# Substitutions in a minibinder against an acyl carrier protein

The target was the acyl carrier protein of a Gemmatimonadales bacterium.

Target sequence: MGDESRISSRVRQLLAQVLDVPPDSIGPGFSADSTGGWTSLNHLMLVSQLESEFEVVFSNQEIGELTSFTAIIEALGRRLDAGT

Starting binder: RKTLRNMVKEEGKDEVIKNLDERIEQLDAIINSDDDEVDDAVKRLAKTFKETLEKWKEIVKKL

A model of the two together, with the target as the first chain:
């Protein structure tokens, strides 16, 4: 949990890669509602890449909630903390 | 590193397998898509992710 800035940086990079947007455009308010490129295809690829990158597995309920930058960081924090 | 045991504890084995199957089906749709928006690089990633989910499903079945 003390490494949230590193998690935030990695999540920003993954979002930028998957959604093909500048990393600088991804801030606390970035969400599926605030961008037109967050399609269901990109959402699936994003979730799968997050799981691969961080070696975590999300539930279907969590996957439906991974619709913003902050939600992703919070879900990762919970999974990484619980995985120890 | 594996969180599969935690998911089984939280949701039950059958629900976890169902969720993995649904995701595998979605990835199959991408792999087999004729849509121009789905290029070969996306299909290769989807295939890799599908293979990972299939391995996770087999692990869950044995839990």
């Amino acid at each position: 949990m003390g490494d949230e800035s590193r998690i935030s940086s990695r999540v920003r990079q993954l979002l930028a890669q998957v959604l093909d947007v500048p990393p600088d455009s991804i801030g606390p308010g970035f969400s599926a509602d605030s961008t037109g490129g967050w399609t269901s295809l990109n959402h699936l690829m994003l979730v799968s890449q997050l799981e691969s990158e961080f070696e975590v597995v999300f539930s279907n309920q969590e996957i439906g909630e991974l619709t913003s930058f902050t939600a992703i960081i919070e879900a990762l924090g919970r999974r990484l903390d619980a995985g120890t | 590193r594996k969180t599969l045991r935690n998911m089984v504890k939280e949701e039950g084995k059958d629900e976890v397998i169902k969720n993995l199957d649904e995701r595998i089906e979605q990835l199959d749709a991408i792999i087999n898509s004729d849509d121009d928006e789905v290029d070969d690089a996306v299909k290769r990633l989807a295939k890799t992710f599908k293979e990972t989910l299939e391995k996770w499903k087999e692990i869950v079945k044995k839990l």

All structures and binding outcomes described here were computed, and none was measured.

## Variant 1

Changing binder asparagine 6 to arginine, leucine 45 to methionine and phenylalanine 49 to aspartate decreased predicted affinity. Binder Leu45 and Phe49 had rested on target Met45, with the ring also covering target Ser48 and Gln49. The variant could not be placed reliably. Burying a carboxylate there was plausibly costly, although that substitution was not isolated.

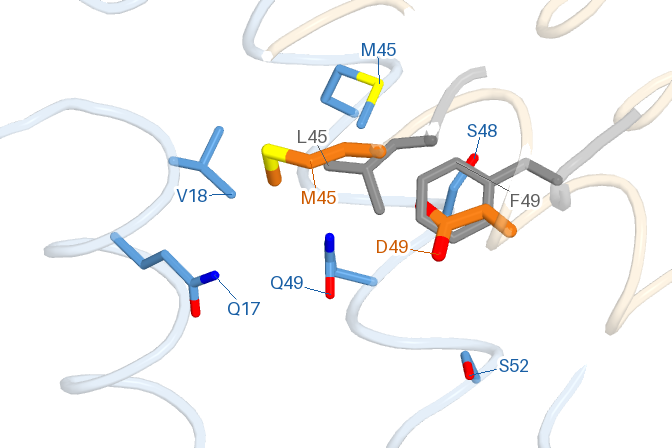
Phenylalanine 49 to aspartate and leucine 45 to methionine near target Met45, Ser48 and Gln49, with old side chains gray, new ones orange and target residues blue. Here and below, any dashes link polar atoms that lie close in one sampled model; only those that persist from model to model count as bonds in the text.

## Variant 2

With glutamate 10 changed to tryptophan, the binder scored below the parent sequence. Glu10, on its first helix, had formed a salt bridge with target Arg79, and no convincing complex emerged afterward. The trouble may have been the bulky indole rather than the missing charge.

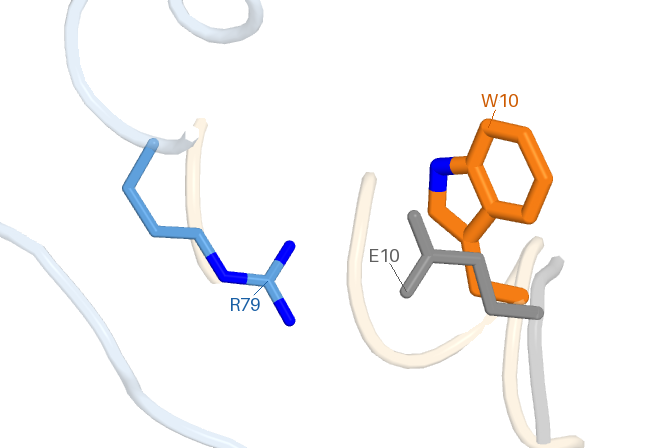
Glutamate 10 to tryptophan beside target Arg79, overlaid on the parent's pose.

## Variant 3

This variant took binder isoleucine 30 to histidine, phenylalanine 49 to leucine and tryptophan 56 to tyrosine, and was less likely to bind, by the model. Ile30 had lain against target Leu41 and Leu44, Phe49 around target Met45, and Trp56 against target Glu51 and Val57. With all three altered, the binding mode became uncertain, and the blame could not be divided.

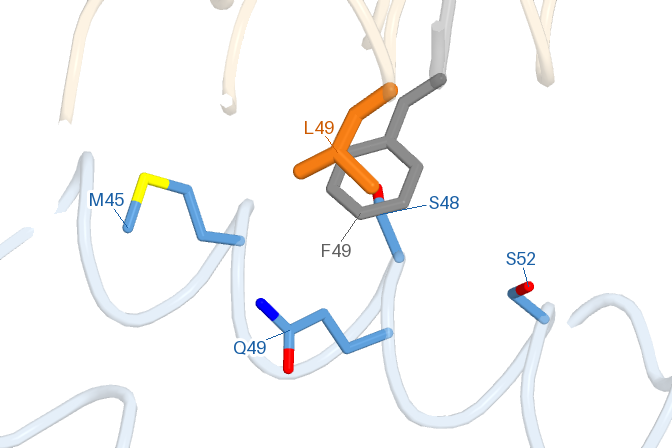
Phenylalanine 49 to leucine near target Met45, Ser48, Gln49 and Ser52.

## Variant 4

Changing binder glutamate 22 to glutamine left predicted affinity about the same. Acid and amide both hydrogen-bonded to target Asn60, suggesting that this contact needed no charge. The parent sequence was retained.

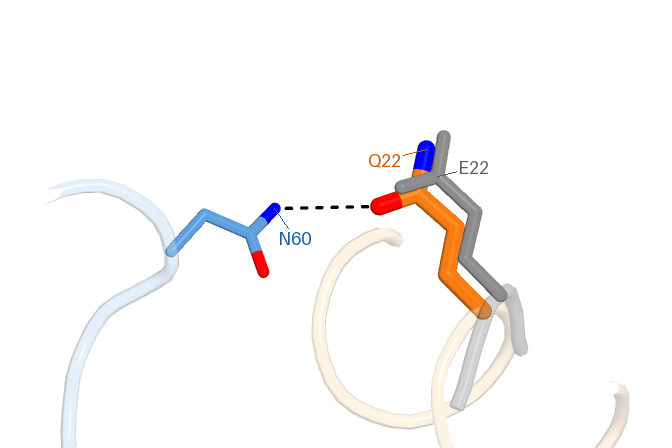
Glutamate 22 to glutamine beside target Asn60.

## Variant 5

Binder glutamate 11 to glutamine, valine 38 to isoleucine and alanine 46 to valine together scored level with the parent sequence and were not kept. Positions 11 and 46 still only grazed target Ser59 and Met45, respectively, while position 38 lost its faint contact with target Leu41. Elsewhere, binder Thr3 reached target Val57 and binder Leu45 left target Met45. The substitutions were probably too peripheral to matter.

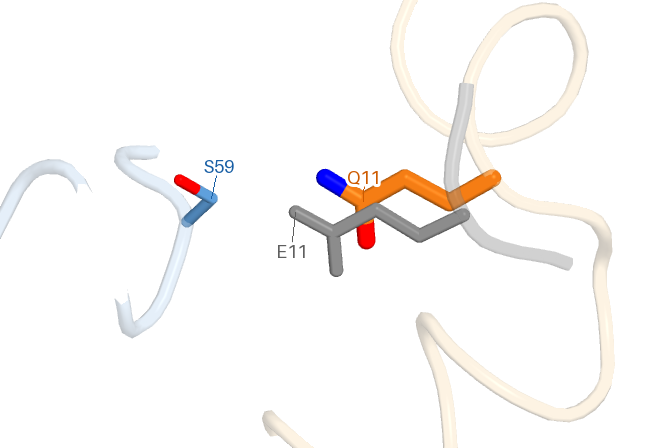
Glutamate 11 to glutamine beside target Ser59.

## Variant 6

Next came binder glutamate 11 to lysine, glutamine 26 to phenylalanine and leucine 53 to lysine. Predicted affinity held steady, and the parent sequence stayed. Phe26 settled against target Leu44 and Lys53 paired with target Glu51, where their predecessors had made only glancing contact. However, Lys11 sat near the like charge of target Arg79, and binder Glu10 and Glu22 lost their links to target Arg79 and Asn60. Gains and losses may have cancelled.

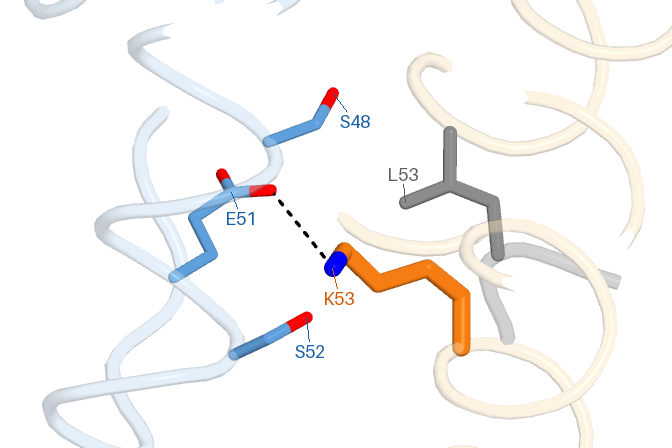
Leucine 53 to lysine near target Ser48, Glu51 and Ser52.

## Variant 7

Changing arginine 23 to glutamine made the binder less likely to bind, by the model. From the second helix, Arg23 had formed a salt bridge with target Glu51 and leaned on target Ile63. The variant had no dependable placement, suggesting that a shorter, neutral side chain could not replace arginine's reach and charge.

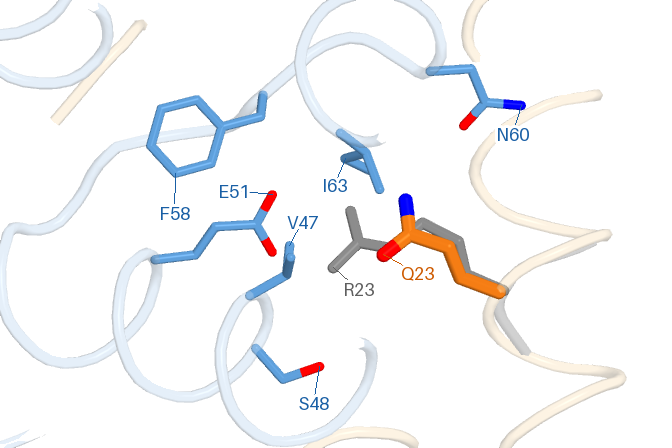
Arginine 23 to glutamine near target Glu51, Phe58 and Ile63, overlaid on the parent's pose.

## Variant 8

Binder leucine 20 to isoleucine greatly increased predicted affinity, and this variant became the parent sequence. Leu20 had made no consistent target contact, whereas Ile20 packed against target Val57. Branching nearer the backbone presumably fitted that hydrophobic side chain better. Binder Thr3, Met7 and Asn19 also gained contacts with target Glu55, Val56 and Ser59, respectively. Binder Leu4 left target Val57, and the bridge from binder Glu10 to target Arg79 disappeared, so it seemed dispensable.

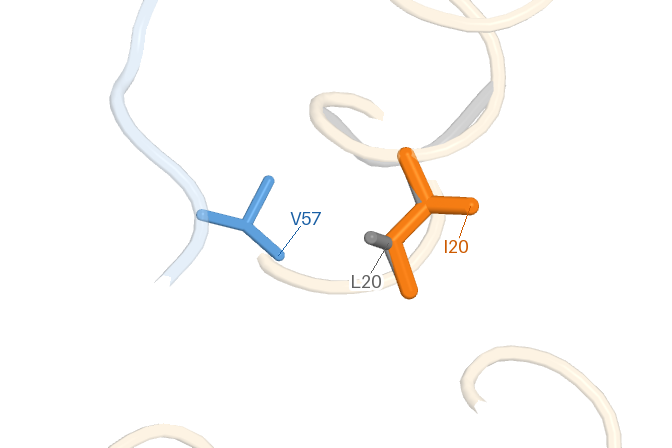
Leucine 20 to isoleucine beside target Val57, with the old binder overlaid on the new pose.

## Variant 9

A binder carrying lysine 2 to arginine and tryptophan 56 to histidine scored far below the parent sequence. Neither residue at position 2 steadily engaged the target. Trp56 had spanned target Glu51, Ser52, Glu55 and Val57, but histidine reached only Glu55. Losing the broad indole surface was the likelier cause, though it was not tested alone.

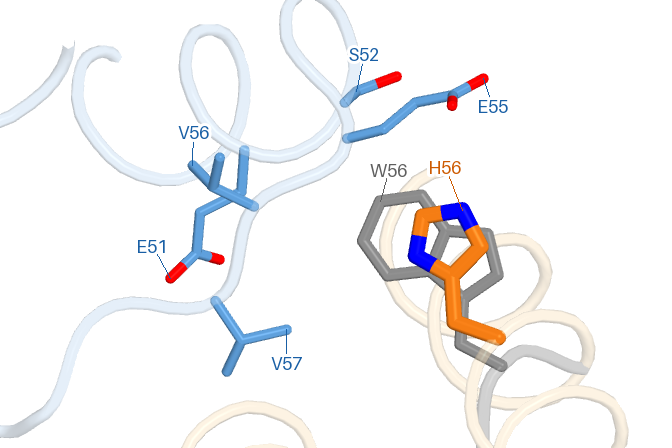
Tryptophan 56 to histidine near target Glu51, Ser52, Glu55 and Val57.

## Variant 10

Binder threonine 3 to asparagine and glutamate 22 to aspartate increased predicted affinity, and both were carried forward. Asn3 kept the packing against target Glu55 and added a hydrogen bond to the backbone of target Phe54, a job well suited to an amide. The shorter Asp22 still hydrogen-bonded to target Asn60 but no longer packed against it. Binder Arg1 also gained a backbone hydrogen bond to target Glu55. Either substitution may have contributed.

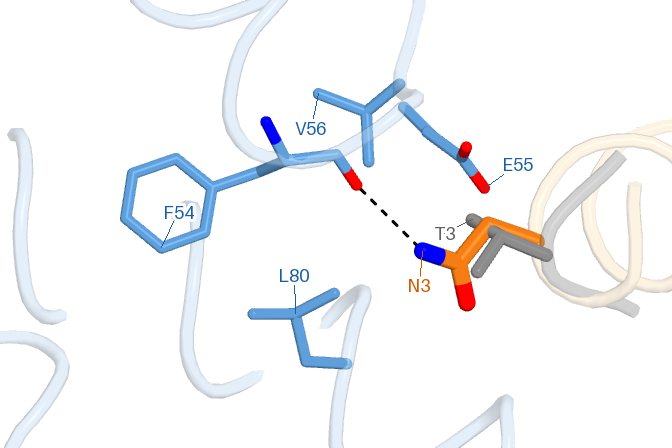
Threonine 3 to asparagine near target Phe54 and Glu55.

## Variant 11

When binder asparagine 6 went to arginine, glutamate 10 to alanine and isoleucine 20 to glutamate, predicted affinity decreased sharply. Asn6 had hydrogen-bonded to the backbone of target Gly83, Glu10 had no regular partner, and Ile20 had covered target Val57. The model found no trustworthy arrangement for the variant. A charge facing that valine was the chief suspect among the three substitutions.

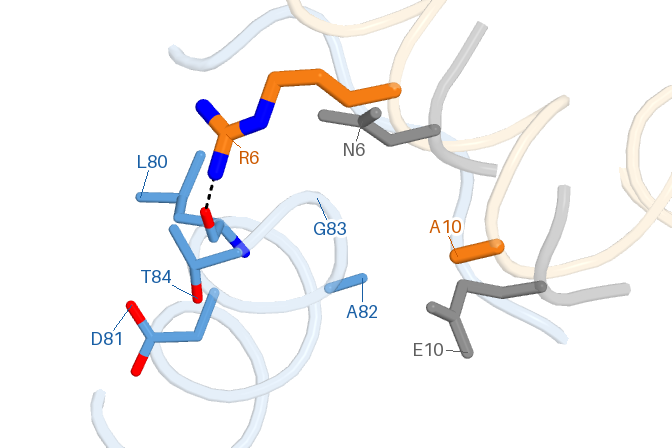
Asparagine 6 to arginine and glutamate 10 to alanine near target Leu80 through Thr84.

## Variant 12

Combining binder arginine 1 to histidine, lysine 2 to arginine and phenylalanine 49 to leucine gave a variant that scored above the parent sequence and replaced it. His1 hydrogen-bonded to target Glu55 in place of Arg1's backbone bond, Arg2 brushed the same glutamate, and binder Asn3 and Leu4 gained contacts there. Leu49 kept target Ser48 and Gln49 but gave up Met45 and Ser52. Closer engagement of Glu55 may have outweighed that loss. Leucine was apparently tolerable here, which shifted suspicion in variant 3 toward the other substitutions.

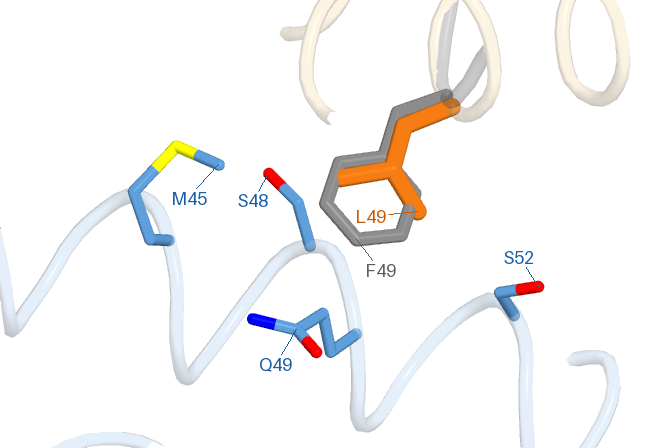
Phenylalanine 49 to leucine beside target Met45, Ser48, Gln49 and Ser52.

## Variant 13

Shortening binder glutamate 11 to aspartate made little difference to predicted affinity and was not adopted. Glu11 by now formed a salt bridge with target Arg79, and Asp11 preserved it, so either acid seemed adequate. Binder Met7 gained contact with that arginine, while binder Asn19 left target Val57.

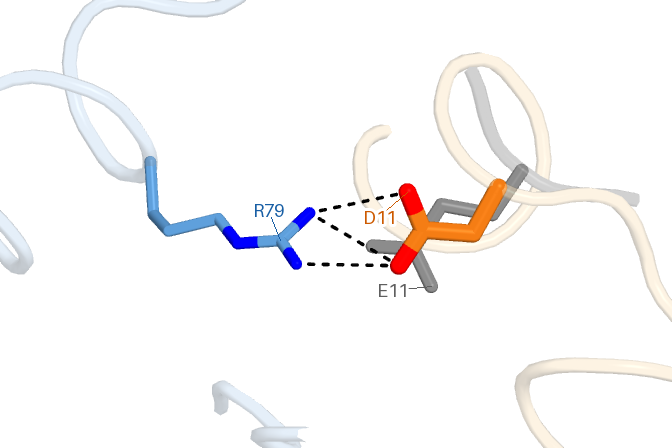
Glutamate 11 to aspartate beside target Arg79.

## Variant 14

On its own, binder asparagine 6 to arginine scored on a par with the parent sequence, which was retained. Contact with target Gly83 gave way to a hydrogen bond to the backbone of target Arg79, apparently an even trade. This argued against Arg6 causing the declines in variants 1 and 11.

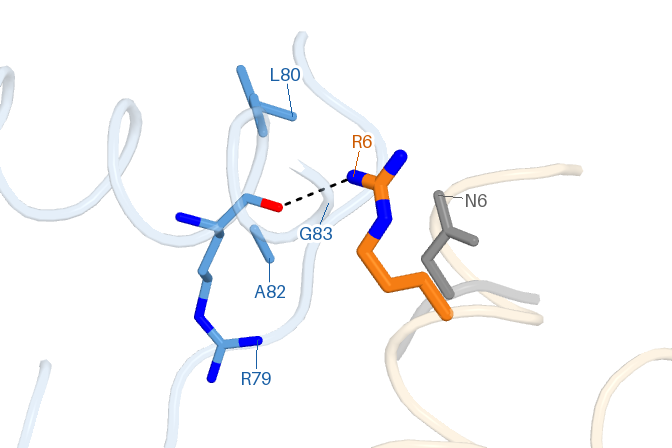
Asparagine 6 to arginine near target Arg79 and Gly83.

## Variant 15

With isoleucine 20 to phenylalanine, arginine 23 to phenylalanine and isoleucine 30 to threonine, the binder was far less likely to bind, by the model. These second-helix residues had held target Val57 through Ile20, target Glu51, Ile63 and the Phe58 backbone through Arg23, and target Leu41 and Leu44 through Ile30. No well-defined complex remained. Crowding, a lost salt bridge and reduced hydrophobic cover could each have contributed.

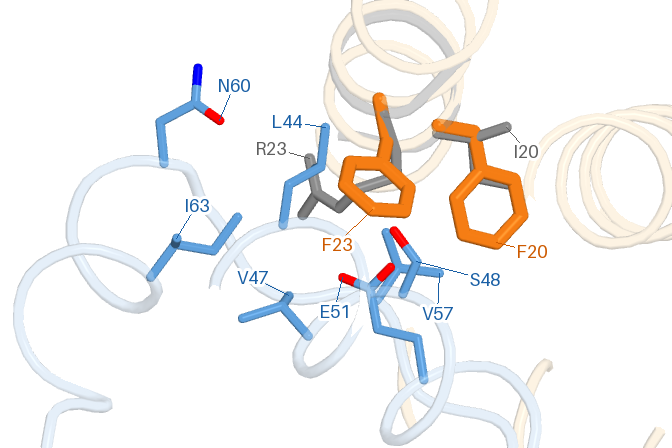
Arginine 23 to phenylalanine and isoleucine 20 to phenylalanine near target Glu51, Val57 and Ile63, overlaid on the parent's pose.

## Variant 16

Binder methionine 7 to tryptophan and valine 42 to phenylalanine decreased predicted affinity steeply. Trp7 kept methionine's contacts with target Val56 and Val57, added target Phe58, Glu62 and Arg79, and hydrogen-bonded to the Val57 backbone. Position 42 switched from target Met45 to Leu41. Meanwhile, binder His1, Asn3 and Leu4 lost interactions with target Glu55. The larger rings may have displaced the binder's amino terminus, costing more than they gained.

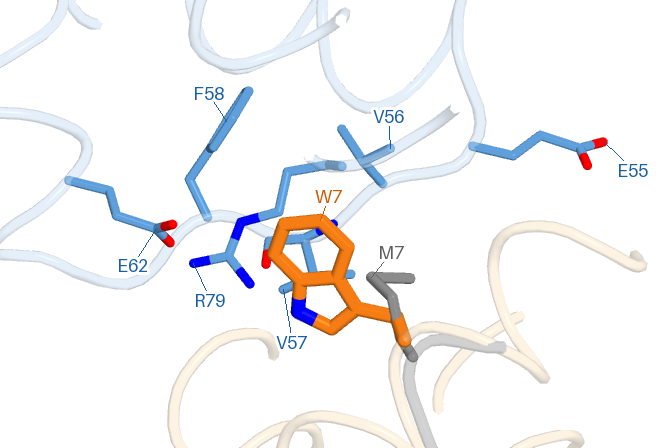
Methionine 7 to tryptophan near target Val56, Val57, Phe58, Glu62 and Arg79.

## The final design and what the target wants

Variant 12 was the best design and scored far above the start. It carried arginine 1 to histidine, lysine 2 to arginine, threonine 3 to asparagine, leucine 20 to isoleucine, glutamate 22 to aspartate and phenylalanine 49 to leucine, and its interface was predicted with confidence.

Final binder: HRNLRNMVKEEGKDEVIKNIDDRIEQLDAIINSDDDEVDDAVKRLAKTLKETLEKWKEIVKKL

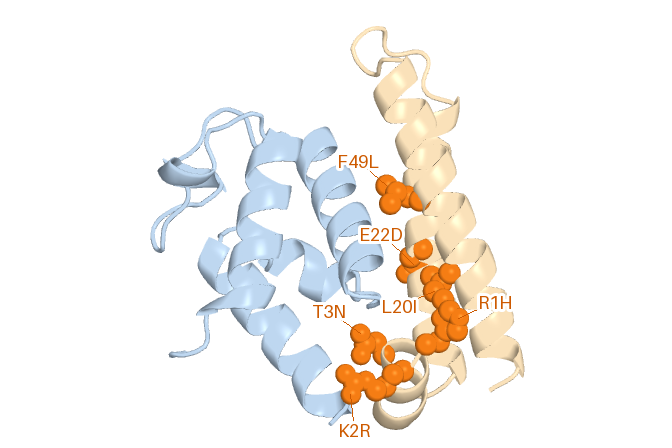
The final complex, with the target pale blue, the binder pale orange and side chains that differ from the start as orange spheres.

The predictions favored close hydrophobic packing around target Val57, supplied by binder Ile20, Met7 and Trp56. Isoleucine 20 was the only gain traced to a single substitution. They also favored a long, positive Arg23 opposite target Glu51 and, on evidence from combined substitutions, hydrogen-bonding residues at binder positions 1 and 3 beside target Phe54 and Glu55, and a hydrophobic Ile30 against target Leu41 and Leu44.

Binder positions 6, 11 and 22 tolerated several polar side chains, and position 49 accepted leucine or phenylalanine. The predictions disfavored variants with acids at positions 20 or 49, smaller rings at 56, or new aromatic bulk at 7, 10, 20 or 42, although of these only tryptophan 10 was tested alone.